Engineer: The target is a PAS domain-containing protein from Methanocella sp. CWC-04: MKMSVSILSIILGLFNERGGPKIQDISTMPSSTERGTDCCEIVENANSIILTWDTQGKIMYMNKFGQQFFGYTSDELVGKSIIGKILPEMSRPGKSSADMIKDILKNPEQYVSNDADENIKKSGERVRLLWSNKVIRNRKGDIVKIISVGNVPKEYL

The starting minibinder is: SKEEIRQRIRRLAQLFGRAFDEGDDEEFDELFDRLKDAVRYYKKNYGKKEERDFLYSLLRDLGAN

Structure prediction before any mutation:
Amino acid sequence: MKMSVSILSIILGLFNERGGPKIQDISTMPSSTERGTDCCEIVENANSIILTWDTQGKIMYMNKFGQQFFGYTSDELVGKSIIGKILPEMSRPGKSSADMIKDILKNPEQYVSNDADENIKKSGERVRLLWSNKVIRNRKGDIVKIISVGNVPKEYL
Amino acid sequence: SKEEIRQRIRRLAQLFGRAFDEGDDEEFDELFDRLKDAVRYYKKNYGKKEERDFLYSLLRDLGAN
């Protein structure tokens, strides 16, 4: 069985509840001949935000790295609308975040994150992150939960 | 024990990836929560000693399949 990179990023994000590993931690890892490049690349990209949310746009969970990146505690996020926390009212000119959420829920398998779409930190700083979304459906086929993995480019660290 | 929880995390991670690949959303969601809880338990009870080595071995095994 071969696992995708997004699965490895989710697992990395679960271990990294307090933020990504330091670069010197990565550099002290012994060189590996096989898969070592893949492991090092994944560890260097351990700055993955794990976010789960429901169809009402409410945050269910965010990993500690995501909390630290956006500047919120878990209590400030869980049960709250994504809009007004990590999504601004307008994600880009002409497109509200509410409409973006509707688009994700309407065609989740076809939705592609736009590099012009913005997230916002508690400080008000706008950032552009690339998100991968996995929808969870019940047996009737209804979406009940979304798992989102955000990769933070080094320029924001 | 430390080895028992490590073996559980390894098994959960393998099942988690399989559920993703097979499109079994209910199993994937259940395994996500169980994996999250198991990792939290491991970090709380056995700390940072050897955690990075375990994580690398886990990722290597998963990436090799």
């Amino acid at each position: 069985m071969k696992m995708s990179v997004s699965i490895l990023s989710i697992i990395l994000g679960l271990f990294n509840e307090r933020g990504g590993p330091k670069i010197q931690d990565i550099s002290t890892m012994p060189s590996s001949t096989e898969r070592g490049t893949d492991c090092c690349e994944i560890v260097e990209n351990a700055n993955s935000i794990i976010l789960t949310w429901d169809t009402q746009g409410k945050i269910m969970y965010m990993n500690k790295f995501g909390q630290q990146f956006f500047g919120y505690t878990s209590d400030e996020l869980v049960g709250k609308s994504i809009i007004g926390k990590i999504l601004p009212e307008m994600s880009r000119p002409g497109k509200s975040s509410a409409d973006m959420i509707k688009d994700i829920l309407k065609n989740p398998e076809q939705y592609v994150s736009n590099d012009a779409d913005e997230n916002i930190k508690k400080s008000g700083e706008r950032v552009r992150l690339l998100w991968s979304n996995k929808v969870i459906r019940n047996r009737k086929g209804d979406i009940v939960k979304i798992i989102s993995v955000g990769n933070v480019p080094k320029e924001y660290l | 024990s430390k080895e028992e929880i490590r073996q559980r995390i390894r098994r959960l991670a393998q099942l988690f990836g399989r559920a993703f690949d097979e499109g079994d959303d209910e199993e994937f969601d259940e395994l996500f929560d169980r994996l999250k809880d198991a990792v939290r338990y491991y970090k709380k009870n056995y700390g940072k000693k050897e955690e990075r080595d375990f994580l690398y071995s886990l990722l290597r095994d998963l990436g090799a399949n």

Analyst: All structures and outcomes here are computed, not measured, so real binding may differ.

Engineer: True or false: mutating Arg18 to Pro, in the binder's first helix, changes binding very little.

Analyst: True, as predicted. Neither residue keeps a steady contact with the target, which may explain why even proline, usually awkward in a helix, is tolerated. Binder Phe16 picks up target Ile11, but the starting design remains the current lead.

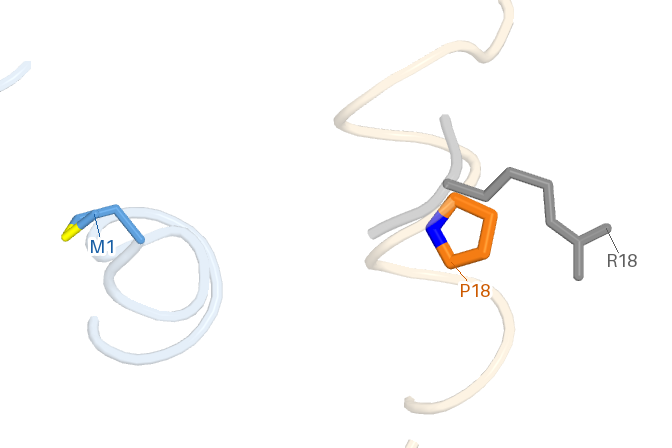
Arg18 to Pro, with the old side chain in gray, the new one in orange and target Met1 in blue. Only one of the repeated predictions is pictured each time, with dashes for its possible hydrogen bonds; a bond that most other predictions lack is treated as absent in the text.

Engineer: Is Lys43 to Gly, in the second helix, expected to keep, gain or lose binding?

Analyst: It is expected to lose a great deal. Lys43 lies against target Phe15 and Glu17 and hydrogen bonds to the Phe15 backbone. With glycine, the binder has no reliable placement. Losing the side chain and loosening the helix could both contribute.

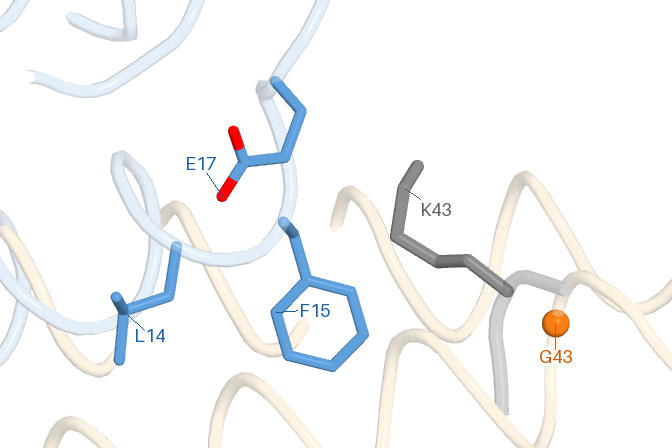
Lys43 to Gly, overlaid on the earlier pose, with target Leu14, Phe15 and Glu17.

Engineer: Does Leu58 to Gln, in the third helix, make the binder stick better?

Analyst: No, predicted binding is far worse. Leu58 rests against target Phe15, while the variant's position on the target is uncertain. A polar amide is probably a poor substitute for leucine beside that aromatic ring.

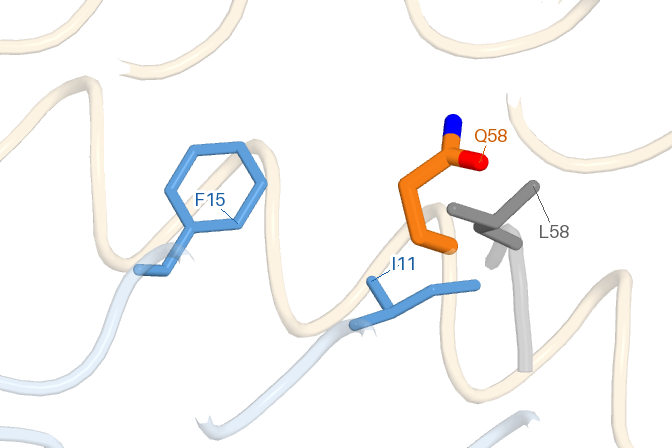
Leu58 to Gln, with target Ile11 and Phe15.

Engineer: Tell me plainly whether Asp25 to Tyr, in the second helix, helps or harms.

Analyst: It harms predicted binding. Asp25 forms a salt bridge with target Lys134, touches Ile136 and hydrogen bonds to the backbone of Arg137. No trustworthy complex emerges with tyrosine, plausibly because a large neutral ring cannot reproduce the carboxylate's interactions.

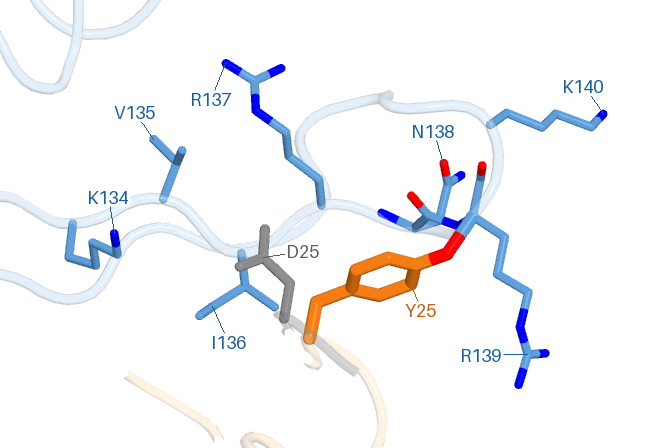
Asp25 to Tyr, with the target stretch from Lys134 to Lys140.

Engineer: What happens to binding with a smaller replacement, Asp25 to Thr?

Analyst: Computed binding decreases, and the bound arrangement is again unclear. Threonine is close to aspartate in size and can hydrogen bond, but it cannot form the salt bridge with target Lys134. That suggests the missing charge matters, beyond any problem of bulk.

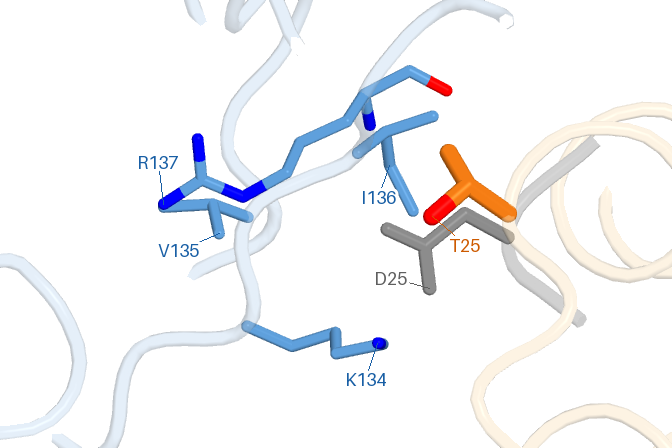
Asp25 to Thr, overlaid on the earlier pose, with target Lys134, Ile136 and Arg137.

Engineer: Is the Glu26 to Trp variant, one position along, predicted to be the better binder?

Analyst: No, it is predicted to be comparable and is not carried forward. Glu26 lies against target Arg139, forming a salt bridge and a hydrogen bond to its backbone. Tryptophan keeps only the packing, while binder Tyr42 settles against target Phe15. Either those polar links add little, or the new packing offsets their loss.

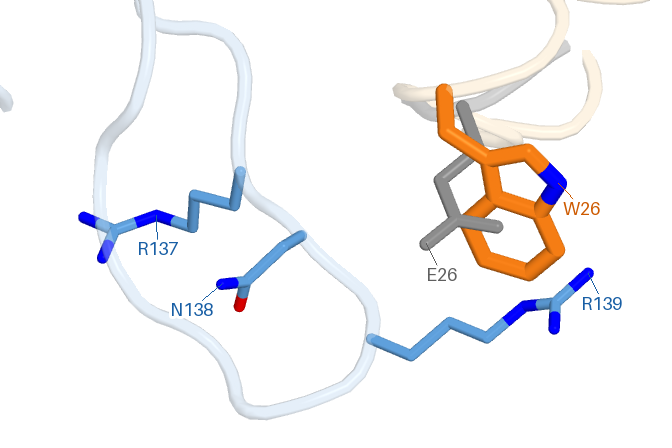
Glu26 to Trp, with target Arg137, Asn138 and Arg139.

Engineer: True or false: compared with the current lead, Leu59 to Asn in the third helix changes binding very little.

Analyst: False; modelled binding deteriorates sharply. Leu59 meets Leu8 and Leu12 on a target helix, and with asparagine the binder finds no dependable fit. Those leucines likely need a nonpolar partner, since burying an amide without hydrogen bonds is costly.

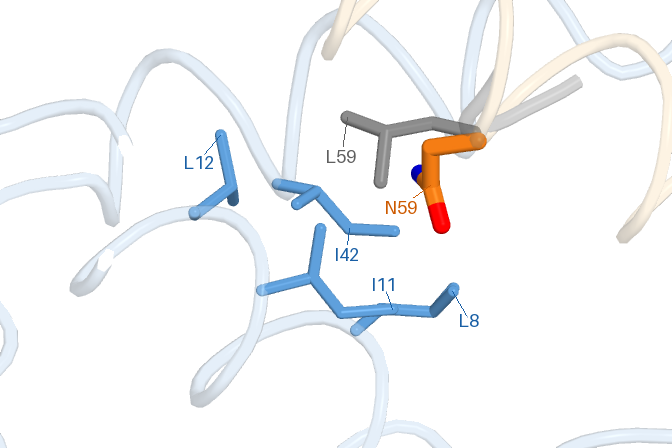
Leu59 to Asn, overlaid on the earlier pose, with target Leu8, Ile11, Leu12 and Ile42.

Engineer: Should Leu55 to Asn, a helical turn earlier, keep, gain or lose binding?

Analyst: It is expected to lose binding. Asparagine still touches target Leu12 and Phe15, as leucine does. Binder Ile9 and Tyr42 even gain contact with target Phe15, and binder Phe16 with target Ile11. The contacts alone don't explain the decline, though a polar group on this hydrophobic patch may.

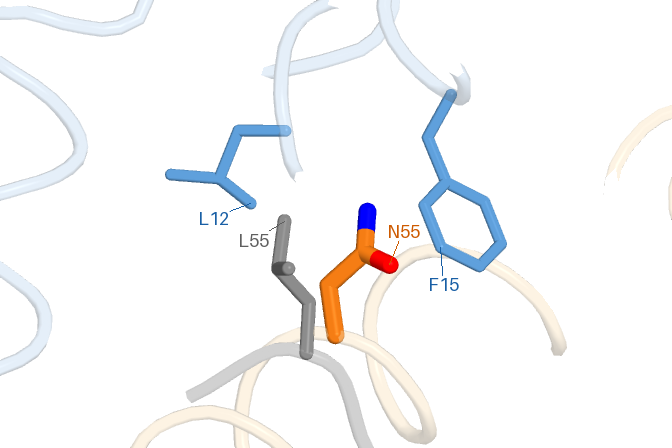
Leu55 to Asn, with target Leu12 and Phe15.

Engineer: Does Phe16 to Gly, in the first helix, improve the binder's grip?

Analyst: No, it makes predicted binding much worse. The Phe16 ring covers target Ile7 and Ile10, and without it the binder cannot be placed with confidence. Glycine presumably leaves that hydrophobic surface uncovered and may also weaken the helix.

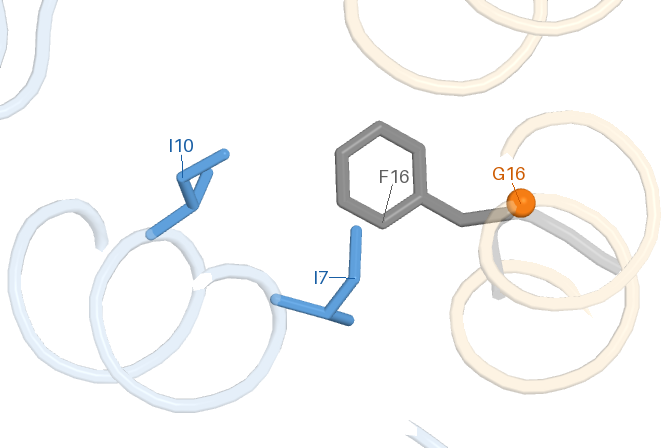
Phe16 to Gly, overlaid on the earlier pose, with target Ile7 and Ile10.

Engineer: Does Phe28 to Tyr, in the second helix, help or harm?

Analyst: It harms predicted binding severely. Phe28 sits between Ile7 on a target helix and Lys134, Ile136 and Ile147 on the target's strands. Tyrosine adds only a hydroxyl, yet no convincing complex results. The site may lack either room or a hydrogen bond partner for that group.

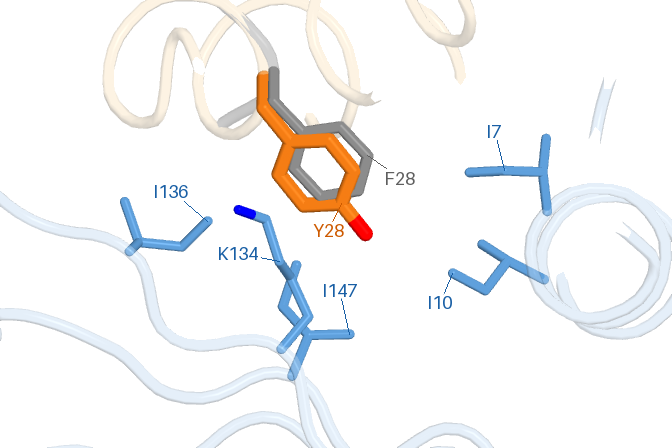
Phe28 to Tyr, overlaid on the earlier pose, with target Ile7, Lys134, Ile136 and Ile147.

Engineer: What happens when the step is Phe32 to Leu, a turn further on?

Analyst: Binding is predicted to decrease. Phe32 reaches target Ile10, Leu14, Ile50, Thr52, Tyr61 and Ile147, whereas the variant's placement is doubtful. Leucine is also hydrophobic, so this pocket seems to need the size and flat shape of the phenyl ring as well.

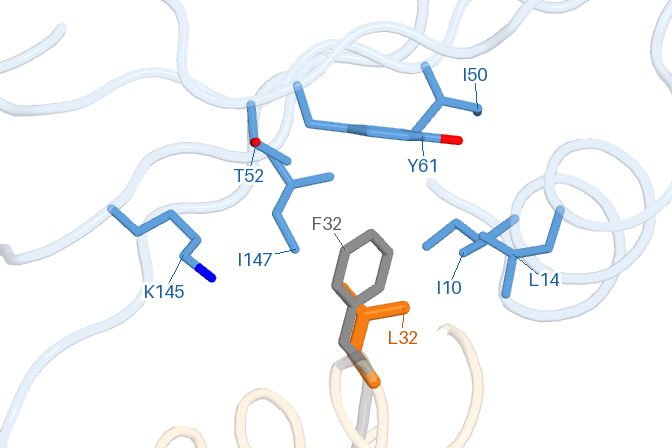
Phe32 to Leu, with target Ile10, Leu14, Ile50, Thr52, Tyr61 and Ile147.

Engineer: Is Lys36 to Glu, in the same helix, predicted to give the better binder?

Analyst: No, it is predicted to be worse. Lys36 lies along target Leu14 and Tyr61, and glutamate leaves the docking unresolved. There is no salt bridge with the target to lose here, so lysine's long hydrocarbon stem may be what counts, though the reversed charge could matter too.

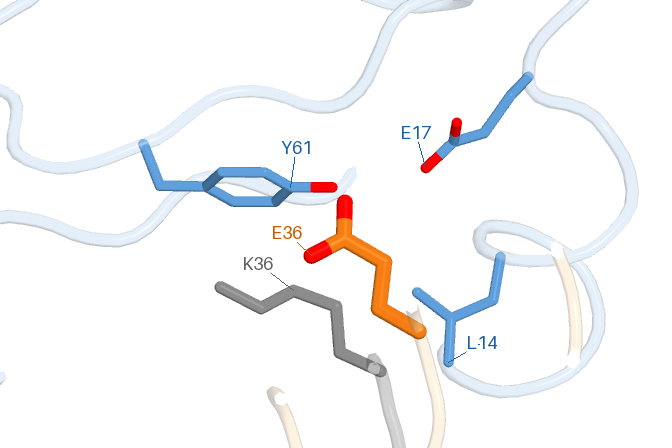
Lys36 to Glu, with target Leu14, Glu17 and Tyr61.

Engineer: True or false: Tyr42 to Phe, also in the second helix, changes binding very little.

Analyst: False; predicted binding improves, and this variant replaces the starting design as the current lead. Tyr42 only grazes target Phe15, whereas phenylalanine sits against it. Dropping the hydroxyl probably lets the ring settle into these nonpolar surroundings. The gain comes even though binder Tyr56 loses contact with target Val43.

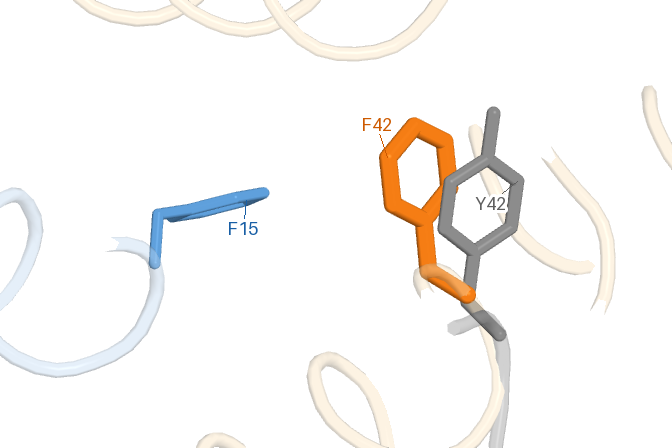
Tyr42 to Phe, with target Phe15.

Engineer: With Phe42 in place, is Asp25 to His expected to keep, gain or lose binding?

Analyst: It is expected to lose heavily. Histidine touches target Ile136, Arg137 and Val144 and makes a backbone-to-backbone hydrogen bond with Arg137, but the salt bridge to Lys134 is gone. Its neighbors shift too. Binder Phe20 gains target Ile10 and Ile147, binder Phe28 trades target Ile7 and Lys134 for Lys145, and binder Asp29 loses its packing against target Ile136. As with tyrosine and threonine, the missing negative charge is the likely cause.

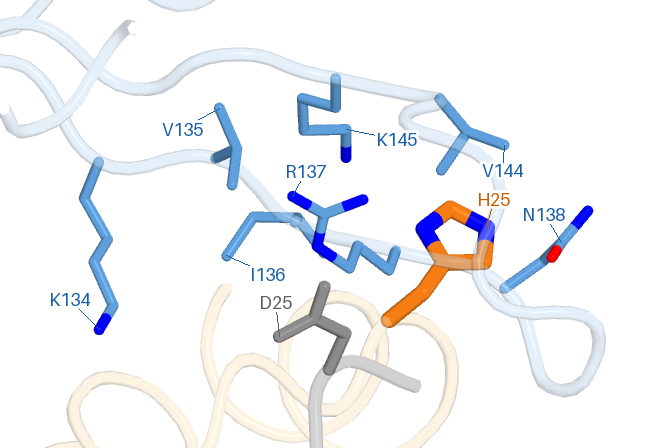
Asp25 to His, with target Lys134, Ile136, Arg137 and Val144.

Engineer: Does Tyr56 to Ile, in the third helix, make the binder stick better?

Analyst: Yes, it improves predicted binding and joins Phe42 in the current lead. Before this step, Tyr56 leans on target Pro21; isoleucine instead meets Cys40 and Val43 on a target helix. Binder Leu55 also reaches Val43, and binder Ile9 reaches target Phe15. Meanwhile, binder Asp33 loses its salt bridge to target Lys145, and binder Leu35 leaves target Leu14. The compact, branched side chain may seat the third helix well enough to outweigh those losses.

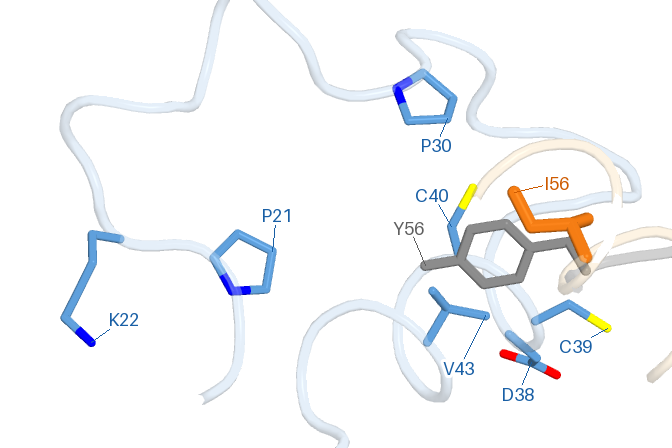
Tyr56 to Ile, with target Pro21, Cys40 and Val43.

Engineer: Tell me plainly whether Phe32 to His, in the second helix, helps or harms.

Analyst: It greatly harms computed binding. In the current lead, Phe32 nestles among target Ile10, Leu14, Ile50, Thr52 and Tyr61. Histidine yields no credible bound structure. Its ring is flat but smaller and polar, which, together with the leucine result, suggests that the pocket needs a large nonpolar ring.

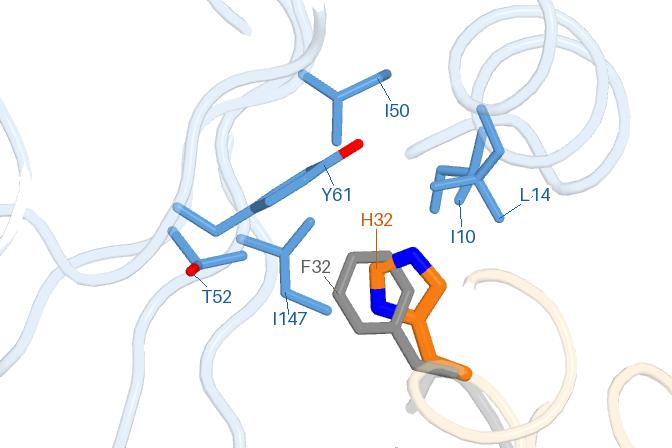
Phe32 to His, overlaid on the earlier pose, with target Ile10, Leu14, Ile50, Thr52 and Tyr61.

Engineer: Which design comes out best overall?

Analyst: The one carrying Tyr42 to Phe and Tyr56 to Ile: SKEEIRQRIRRLAQLFGRAFDEGDDEEFDELFDRLKDAVRYFKKNYGKKEERDFLISLLRDLGAN

It is predicted to bind far better than the starting design, and its interface is modelled with confidence.

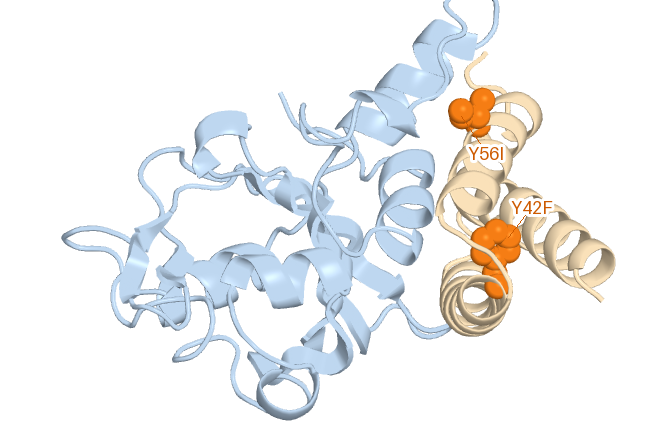
The final complex, with the target in pale blue, the binder in pale orange and binder Phe42 and Ile56 as orange spheres.

Engineer: What does this target want from a binder?

Analyst: The predictions favor hydrophobic cover along the target helix from Ile7 to Phe15 and the neighboring strands. That means phenylalanine at binder positions 16, 28 and 32, and leucine at 55 and 59. Leucine is also preferred to glutamine at 58, although its contact with target Phe15 is absent from the final interface. The gains come from replacing tyrosines with fully nonpolar residues: Phe42 against target Phe15, and Ile56 against target Cys40 and Val43.

Among the binder's charged residues, the predictions favor Asp25 paired with target Lys134, Lys36 along target Leu14 and Tyr61, and Lys43 by the target's Phe15 backbone and Glu17, with which it forms a salt bridge in the final design. Binder positions 18 and 26 each tolerate the one mutation tried. The changes to avoid, by these predictions, are polar groups in the hydrophobic contacts, even a hydroxyl at 28, along with smaller side chains at 32, glycine at 16 or 43, glutamate at 36 and loss of the negative charge at 25.